Shaping a minibinder against 5-carboxymethyl-2-hydroxymuconate Delta-isomerase

The target is 5-carboxymethyl-2-hydroxymuconate Delta-isomerase: MPHFIVECSDNIREEADLPGLFAKVNPTLAATGIFPLAGIRSRVHWVDTWQMADGQHDYASVHMTLKIGAGRSLESRQQAGEMLFELIKTHFAALMESRLLALSFEIEELHPTLNFKQNNVHALFK

The starting binder has 92 residues: SSSSASNARQLEQIYFLLAFLKRNGVSSEERLKVIEKAKKEGKSLAQIYALLMSLIDDKVIADMYSKSPEEIAGLAKDFKNKDDKELVRLLQ

In silico complex, binder last:
């Protein structure tokens, strides 16, 4: 049940092209063979109030988190992180050249036991 | 440096992507051009995957979504063993 979550400064709503990013990230997650398609959930939270650094320029920020089930090895998470972050950098390459932009990405584990789910979308795919 | 297991998983994902690009009409020449340039520039497997993803469209994505995990693994294996040996050699 991977969650790909984007926190993005709203001064780049159009330029960020987050639907285009999700179109690359979601198939990559599905292709691992680990995550059922119906469990993949990518979304953005637009941030309307922020300050980066000194606040003196039109800075932009994109912080991304992949939350996955606990129990995968550090090596497996490292490999997934490397693949995803290259997609991220490639997606934002033009924006990195035209703006003052910070990109960050991390992988978090969902709680190993306090993790409750019900999802009827699974029945749609098989 | 990555471990042998890490490289194997990244290669499998690249083979999977190459198989879907081929199935959907992306020529061997187009795929080879991306990989040859990336290898010449010293790019990693993760970077090569990202560059190949620039060739996808909605048709490729829909095809990828139509396959089970078992079918995906089979397509990657078939590509590695049966498809363009030049591409496979370049990635190894």
């Amino acid at each position: 049940m991977p969650h790909f979550i984007v926190e993005c400064s709203d001064n780049i709503r159009e330029e960020a092209d987050l639907p285009g990013l999700f179109a690359k990230v979601n198939p990559t997650l599905a292709a691992t063979g680990i995550f059922p398609l119906a469990g993949i959930r990518s979304r953005v939270h637009w941030v309307d109030t922020w300050q980066m650094a000194d606040g003196q320029h039109d800075y932009a920020s994109v912080h991304m988190t992949l939350k996955i089930g606990a129990g995968r090895s550090l090596e497996s998470r490292q490999q997934a992180g490397e693949m995803l972050f290259e997609l991220i950098k490639t997606h934002f390459a033009a924006l990195m050249e035209s703006r003052l932009l910070a990109l960050s990405f991390e992988i978090e584990e969902l709680h190993p036991t306090l993790n409750f789910k019900q999802n009827n979308v699974h029945a749609l795919f098989k | 440096s990555s471990s042998s297991a890490s490289n194997a998983r990244q290669l499998e994902q690249i083979y999977f992507l190459l198989a879907f690009l081929k199935r959907n009409g992306v020529s061997s020449e187009e795929r080879l051009k991306v990989i040859e340039k990336a290898k010449k520039e010293g790019k990693s497997l993760a970077q090569i995957y990202a560059l190949l993803m620039s060739l996808i469209d909605d048709k490729v994505i829909a095809d990828m979504y139509s396959k089970s995990p078992e079918e995906i693994a089979g397509l990657a294996k078939d590509f590695k063993n049966k498809d363009d040996k030049e591409l496979v050699r370049l990635l190894q």

The site lies mainly on two helical stretches of the target. One runs from Ala23 to Thr32, with Gly33 and Leu37 just beyond. The other runs from Glu75 to Thr90 and sets nonpolar Met83 and Leu87 among polar and acidic neighbours. The binder faces them with helices 1, 3, 4 and 5.

All structures and outcomes here come from comparing computed models, not from measurements. Each trial mutates the working design, meaning the best binder so far.

Can we change Ser6 to His without losing predicted binding?

Result: Yes, binding is expected to hold steady. In helix 1, Ser6 only grazes the target's Glu75 and Gln79. Histidine rests against Gln79 and hydrogen bonds to target Glu82, but the added contact brings no clear benefit, and serine stays.

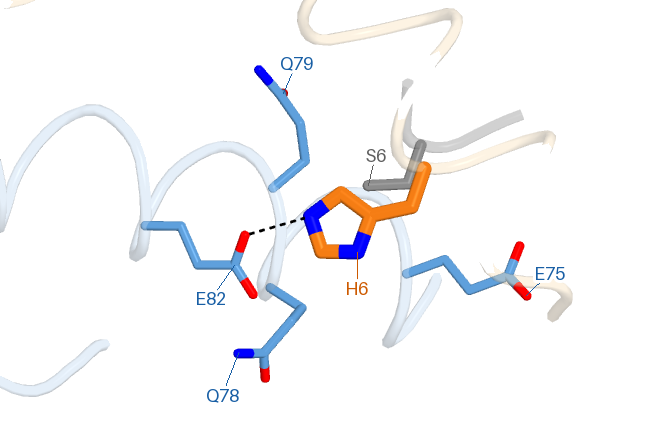
Ser6 to His, with the old side chain gray, the new one orange, and target Glu75, Gln78, Gln79 and Glu82 blue. Only one of the repeated predictions is pictured each time, with dashes for its possible hydrogen bonds; the discussion ignores those that don't recur across predictions.

True or false: Lys82 to Asn changes predicted binding very little?

Result: True. This position in the binder's helix 5 makes no lasting contact with the target as either residue, which fits the unchanged outcome. The working design keeps lysine.

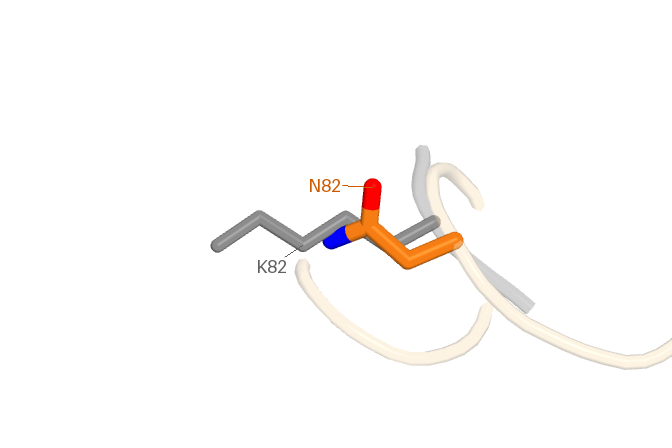
Lys82 to Asn, with no target residue near enough to show.

Do Ser6 to Thr and Asp63 to Glu together make modelled binding tighter, looser or the same?

Result: Looser. Thr6 turns a glancing touch into hydrogen bonding with target Glu75, while position 63 in helix 4 stays off the target. These contacts do not explain the loss, and neither mutation can be blamed alone. Both are dropped.

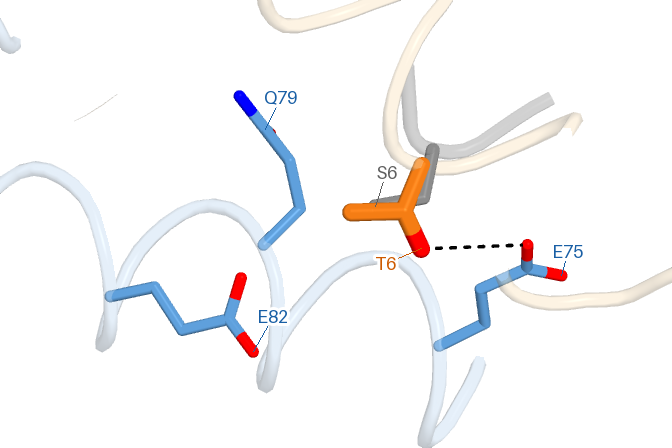
Ser6 to Thr beside target Glu75, Gln79 and Glu82.

Say we mutate Gln10 to Arg. Is the prediction a gain, a loss or no real change in binding?

Result: No real change. In helix 1, Gln10 lies against the target's Gln79 and Met83 and hydrogen bonds to Glu82. Arginine keeps Met83, gives up Gln79 and forms a salt bridge with Glu82, while binder Ile56 reaches target Lys24. The exchange appears roughly even, and Gln10 stays.

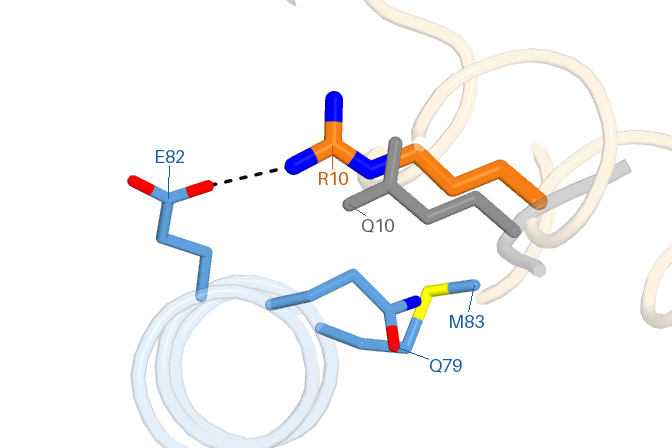
Gln10 to Arg with target Gln79, Glu82 and Met83.

Can we change Ser3 to Arg without weakening modelled binding?

Result: Yes, binding is predicted to stay level. This loop serine hydrogen bonds to target Glu75, whereas arginine finds no stable partner. Elsewhere, binder Tyr65 gains contact with target Ala30. The hydrogen bond seems dispensable, but the mutation is not kept.

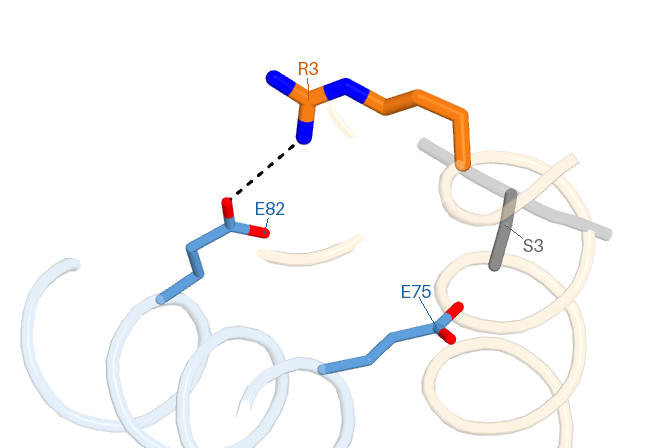
Ser3 to Arg with target Glu75 and Glu82.

True or false: Tyr65 to Ala makes little difference to predicted binding?

Result: False; it deteriorates sharply. From helix 4, the tyrosine spreads over the target's Asn26, Pro27 and Leu37. Alanine reaches only Leu37, and binder Tyr49 also loses touch with target Leu87. Aromatic rings often stack well on proline, and a methyl group probably covers too little of this patch. Tyr65 stays.

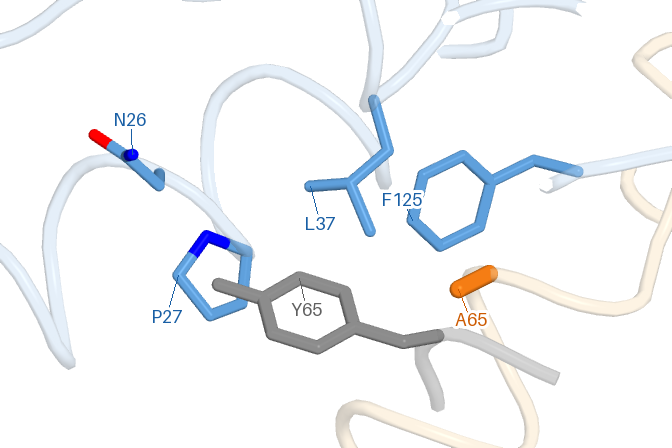
Tyr65 to Ala with target Asn26, Pro27, Leu37 and Phe125.

What is the verdict on Ser54 to Glu: tighter, looser or the same predicted binding?

Result: Tighter. Ser54, in helix 3, has no settled contact with the target. The longer, negatively charged glutamate forms a salt bridge with target Lys24 and leans on Thr90. Binder Ile56 also meets Lys24, although Gln10 loses its hydrogen bond to target Glu82. The new charge pair is the likely source of the gain, and Glu54 joins the working design.

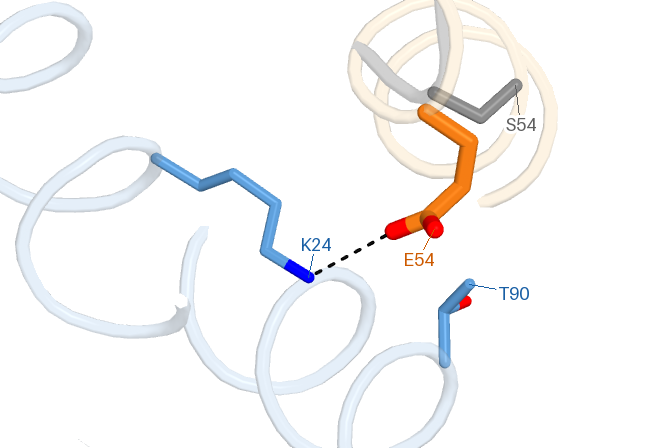
Ser54 to Glu with target Lys24 and Thr90.

Suppose we combine Gln13 to Asn with Gln47 to Phe. Gain, loss or no real change in computed binding?

Result: A large loss. In helix 1, the shorter Asn13 still touches target Met83 but lacks glutamine's hydrogen bond to Gln79. In helix 3, Phe47 meets target Glu86 as glutamine does, now placing a nonpolar ring against an acid. Binder Ile56 also leaves target Lys24. Either mutation could be responsible, and neither is kept.

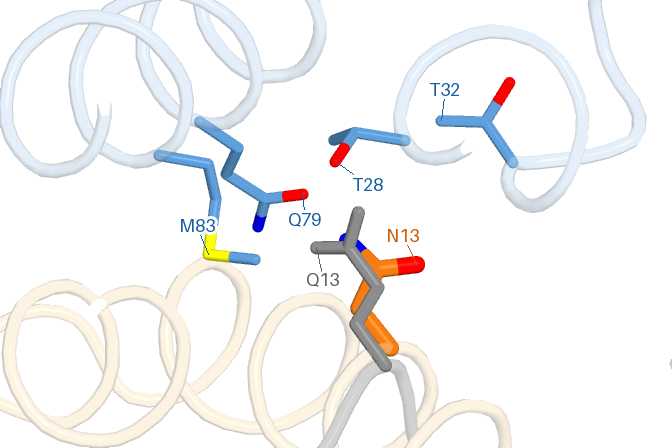
Gln13 to Asn with target Thr28, Thr32, Gln79 and Met83.

Can we change Tyr65 to Gln and expect to preserve binding?

Result: No, predicted binding drops steeply. Tyrosine here covers the target's Asn26, Pro27, Ala30 and Leu37, while glutamine retains only Pro27 and Leu37. Binder Ile56 and Ile61 also lose their respective contacts with target Lys24 and Pro27. Together with the alanine trial, this suggests that the patch needs a broad ring, which a flexible polar chain cannot replace. Tyrosine remains.

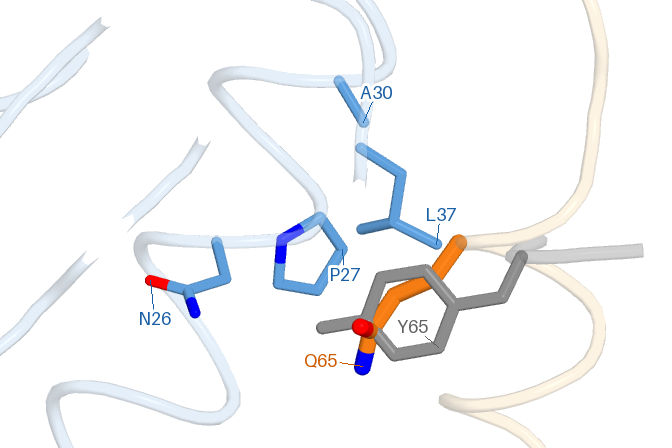
Tyr65 to Gln with target Asn26, Pro27, Ala30 and Leu37.

True or false: Gln10 to Phe leaves modelled binding much as it is?

Result: True. Glutamine touches the target's Gln79 and Met83, and phenylalanine touches only Met83. A ring is a reasonable partner for methionine, which may offset the lost contact. The working design is unchanged.

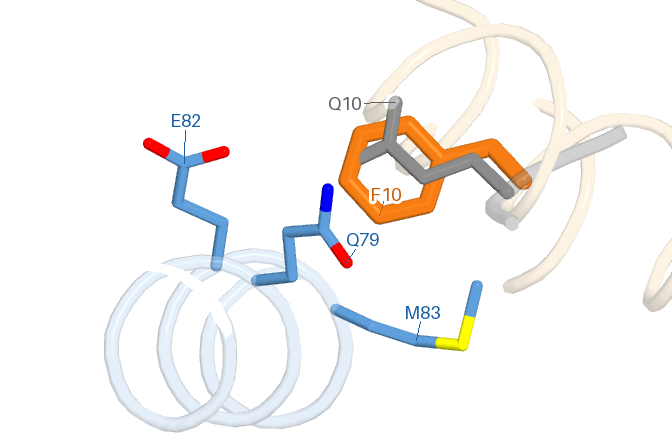
Gln10 to Phe with target Gln79, Glu82 and Met83.

With Gln13 to Phe and Pro69 to Tyr, is predicted binding tighter, looser or the same?

Result: The same. Phe13 gives up the hydrogen bond to target Gln79, keeps Met83 and adds Ala31 and Thr32. In helix 5, Tyr69 retains proline's contact with target Gly33 and also reaches Thr32, while binder Ile72 comes away from target Ala31. Gains and losses may cancel, and neither mutation is carried forward.

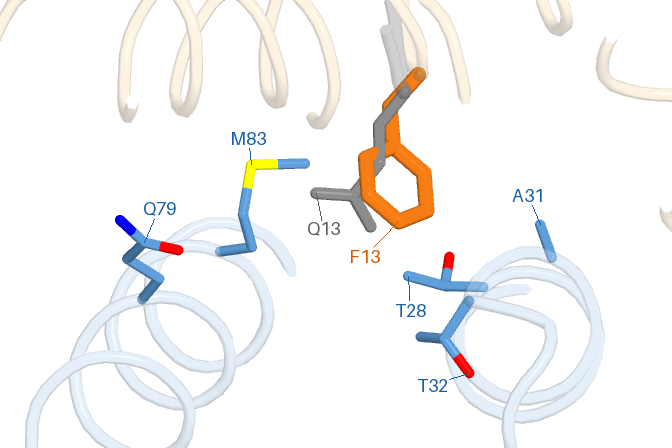
Gln13 to Phe with target Thr28, Ala31, Thr32, Gln79 and Met83.

Say we introduce Arg9 to His and Ile61 to Tyr. Should we expect a gain, a loss or no real change in binding?

Result: A large loss. Both positions keep their partners: target Gln79 for position 9 in helix 1, and target Ala23 and Pro27 for position 61 in helix 4. Elsewhere, binder Gln10 regains its hydrogen bond to target Glu82, but binder Gln13, Ile56 and Tyr65 lose their respective links to target Gln79, Lys24 and Asn26. The binder may be sitting differently, though the cause cannot be assigned to one mutation. Both are discarded.

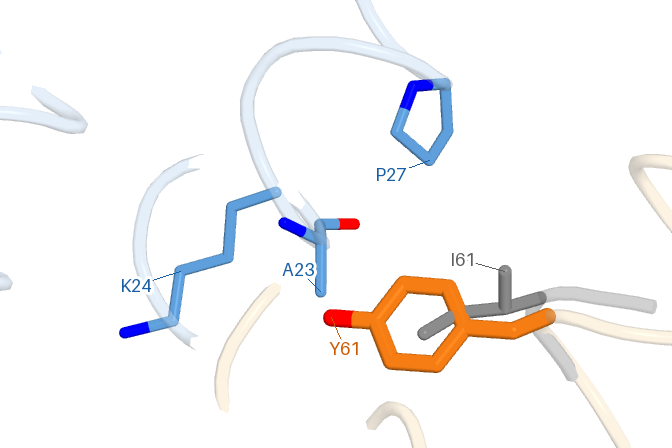
Ile61 to Tyr with target Ala23, Lys24 and Pro27.

Can we pair Arg9 to Phe with Gln10 to Phe without sacrificing predicted binding?

Result: Yes, binding is expected to improve. Both rings lie against the target's Gln79 and Met83, the latter a new partner for position 9. Binder Gln13 loses its hydrogen bond to Gln79, and binder Ala46 leaves Met83. Since Phe10 alone makes little difference, the gain seems to need Phe9, by itself or with its neighbour, perhaps through better nonpolar cover of the methionine. Both enter the working design.

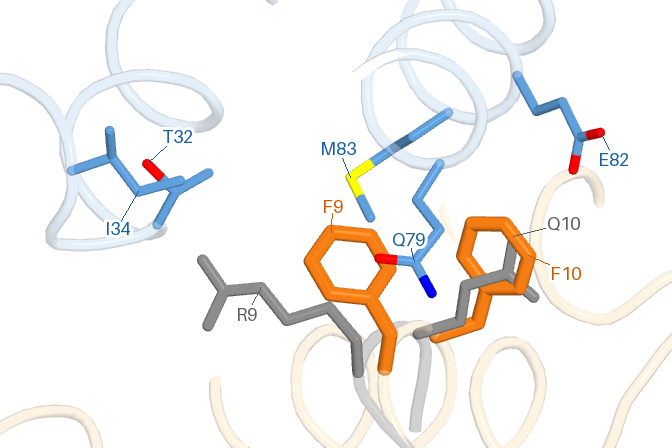
Arg9 to Phe and Gln10 to Phe with target Thr32, Ile34, Gln79, Glu82 and Met83.

True or false: Phe20 to Val has little effect on computed binding?

Result: False; it improves. Neither residue at this helix 1 position holds a contact with the target, so there is no direct explanation. Binder Gln13 gains a hydrogen bond to the backbone of target Ala31, while binder Pro69 leaves target Gly33. The smaller side chain may let the binder's helices settle differently. Val20 is carried forward.

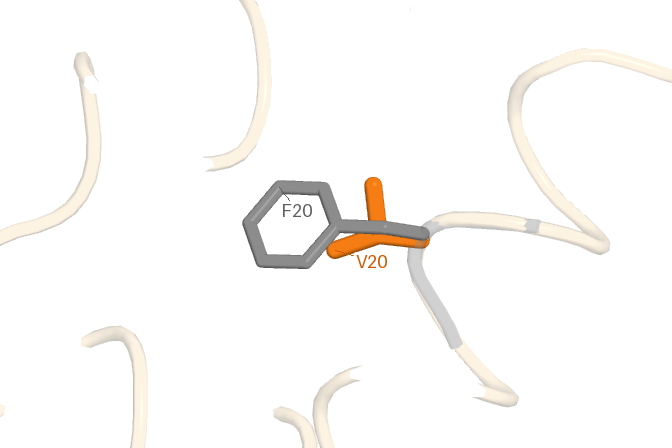
Phe20 to Val, with no target residue near enough to show.

What is the verdict on Leu51 to Ala: tighter, looser or the same modelled binding?

Result: The same. Leu51, in helix 3, only brushes target Thr90, so alanine probably gives up little by losing that touch. The working design retains leucine.

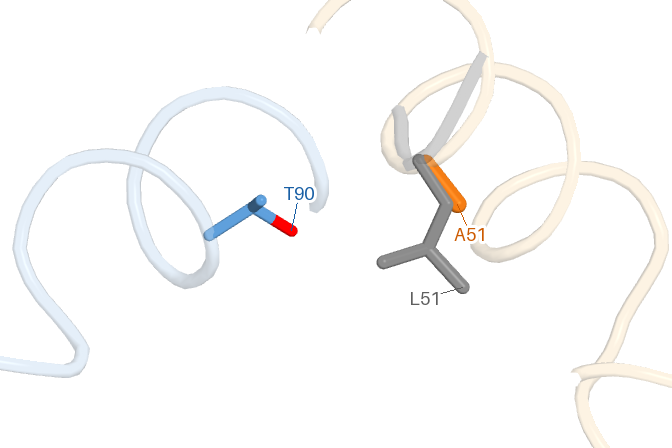
Leu51 to Ala near target Thr90.

Suppose we mutate Phe10 to Trp. Gain, loss or no real change in predicted binding?

Result: A loss. Phenylalanine now fits against the target's Gln79, Glu82 and Met83. Tryptophan keeps the latter two but loses Gln79, and binder Ala46 parts from target Glu86. The larger ring may be too bulky to sit the same way, and Phe10 stays.

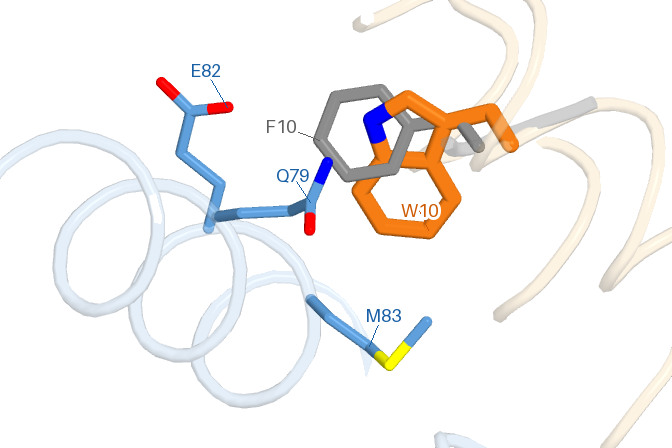
Phe10 to Trp with target Gln79, Glu82 and Met83.

Can we change Phe9 to His and Tyr49 to Phe at no cost to modelled binding?

Result: No, binding is predicted to fall. His9 keeps target Gln79 but loses Met83. In helix 3, Phe49 still rests on the target's Thr28, Met83 and Leu87, but lacks the hydroxyl that hydrogen bonds to Thr28. Binder Pro69 regains target Gly33. Either lost interaction could account for the decline, and both mutations are dropped.

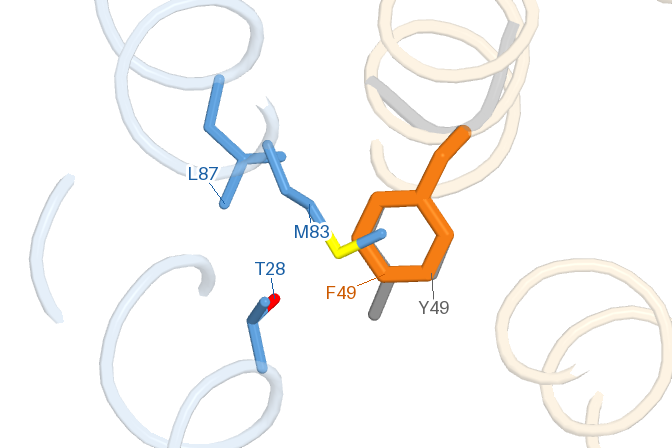
Tyr49 to Phe with target Thr28, Met83 and Leu87.

The best design overall carries Arg9 to Phe, Gln10 to Phe, Phe20 to Val and Ser54 to Glu. It is predicted to bind far better than the starting binder, and its interface is modelled with confidence.

Its sequence is: SSSSASNAFFLEQIYFLLAVLKRNGVSSEERLKVIEKAKKEGKSLAQIYALLMELIDDKVIADMYSKSPEEIAGLAKDFKNKDDKELVRLLQ

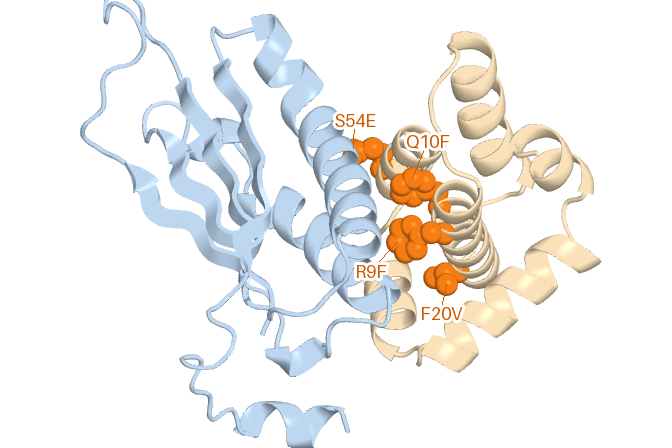
The final complex, with the target pale blue, the binder pale orange and the side chains that differ from the start as orange spheres.

For this target, the predictions favor aromatic cover of two patches. Binder Tyr65 spans the target's Pro27 and Leu37 and is the clearest single requirement. Around target Met83, they favor phenylalanines at binder positions 9 and 10 together, alongside Tyr49, which also hydrogen bonds to target Thr28. An acidic side chain at binder position 54 suits target Lys24. Away from the contact surface, valine is preferred to phenylalanine at position 20, and with it binder Gln13 bonds to the target's backbone.

The predictions argue against alanine or glutamine at binder position 65 and tryptophan at 10. They also disfavor Thr6 with Glu63, Asn13 with Phe47, and His9 with either Tyr61 or Phe49, though only as pairs. Extra polar links to the target's Glu75 and Glu82 bring no predicted advantage in the variants tried.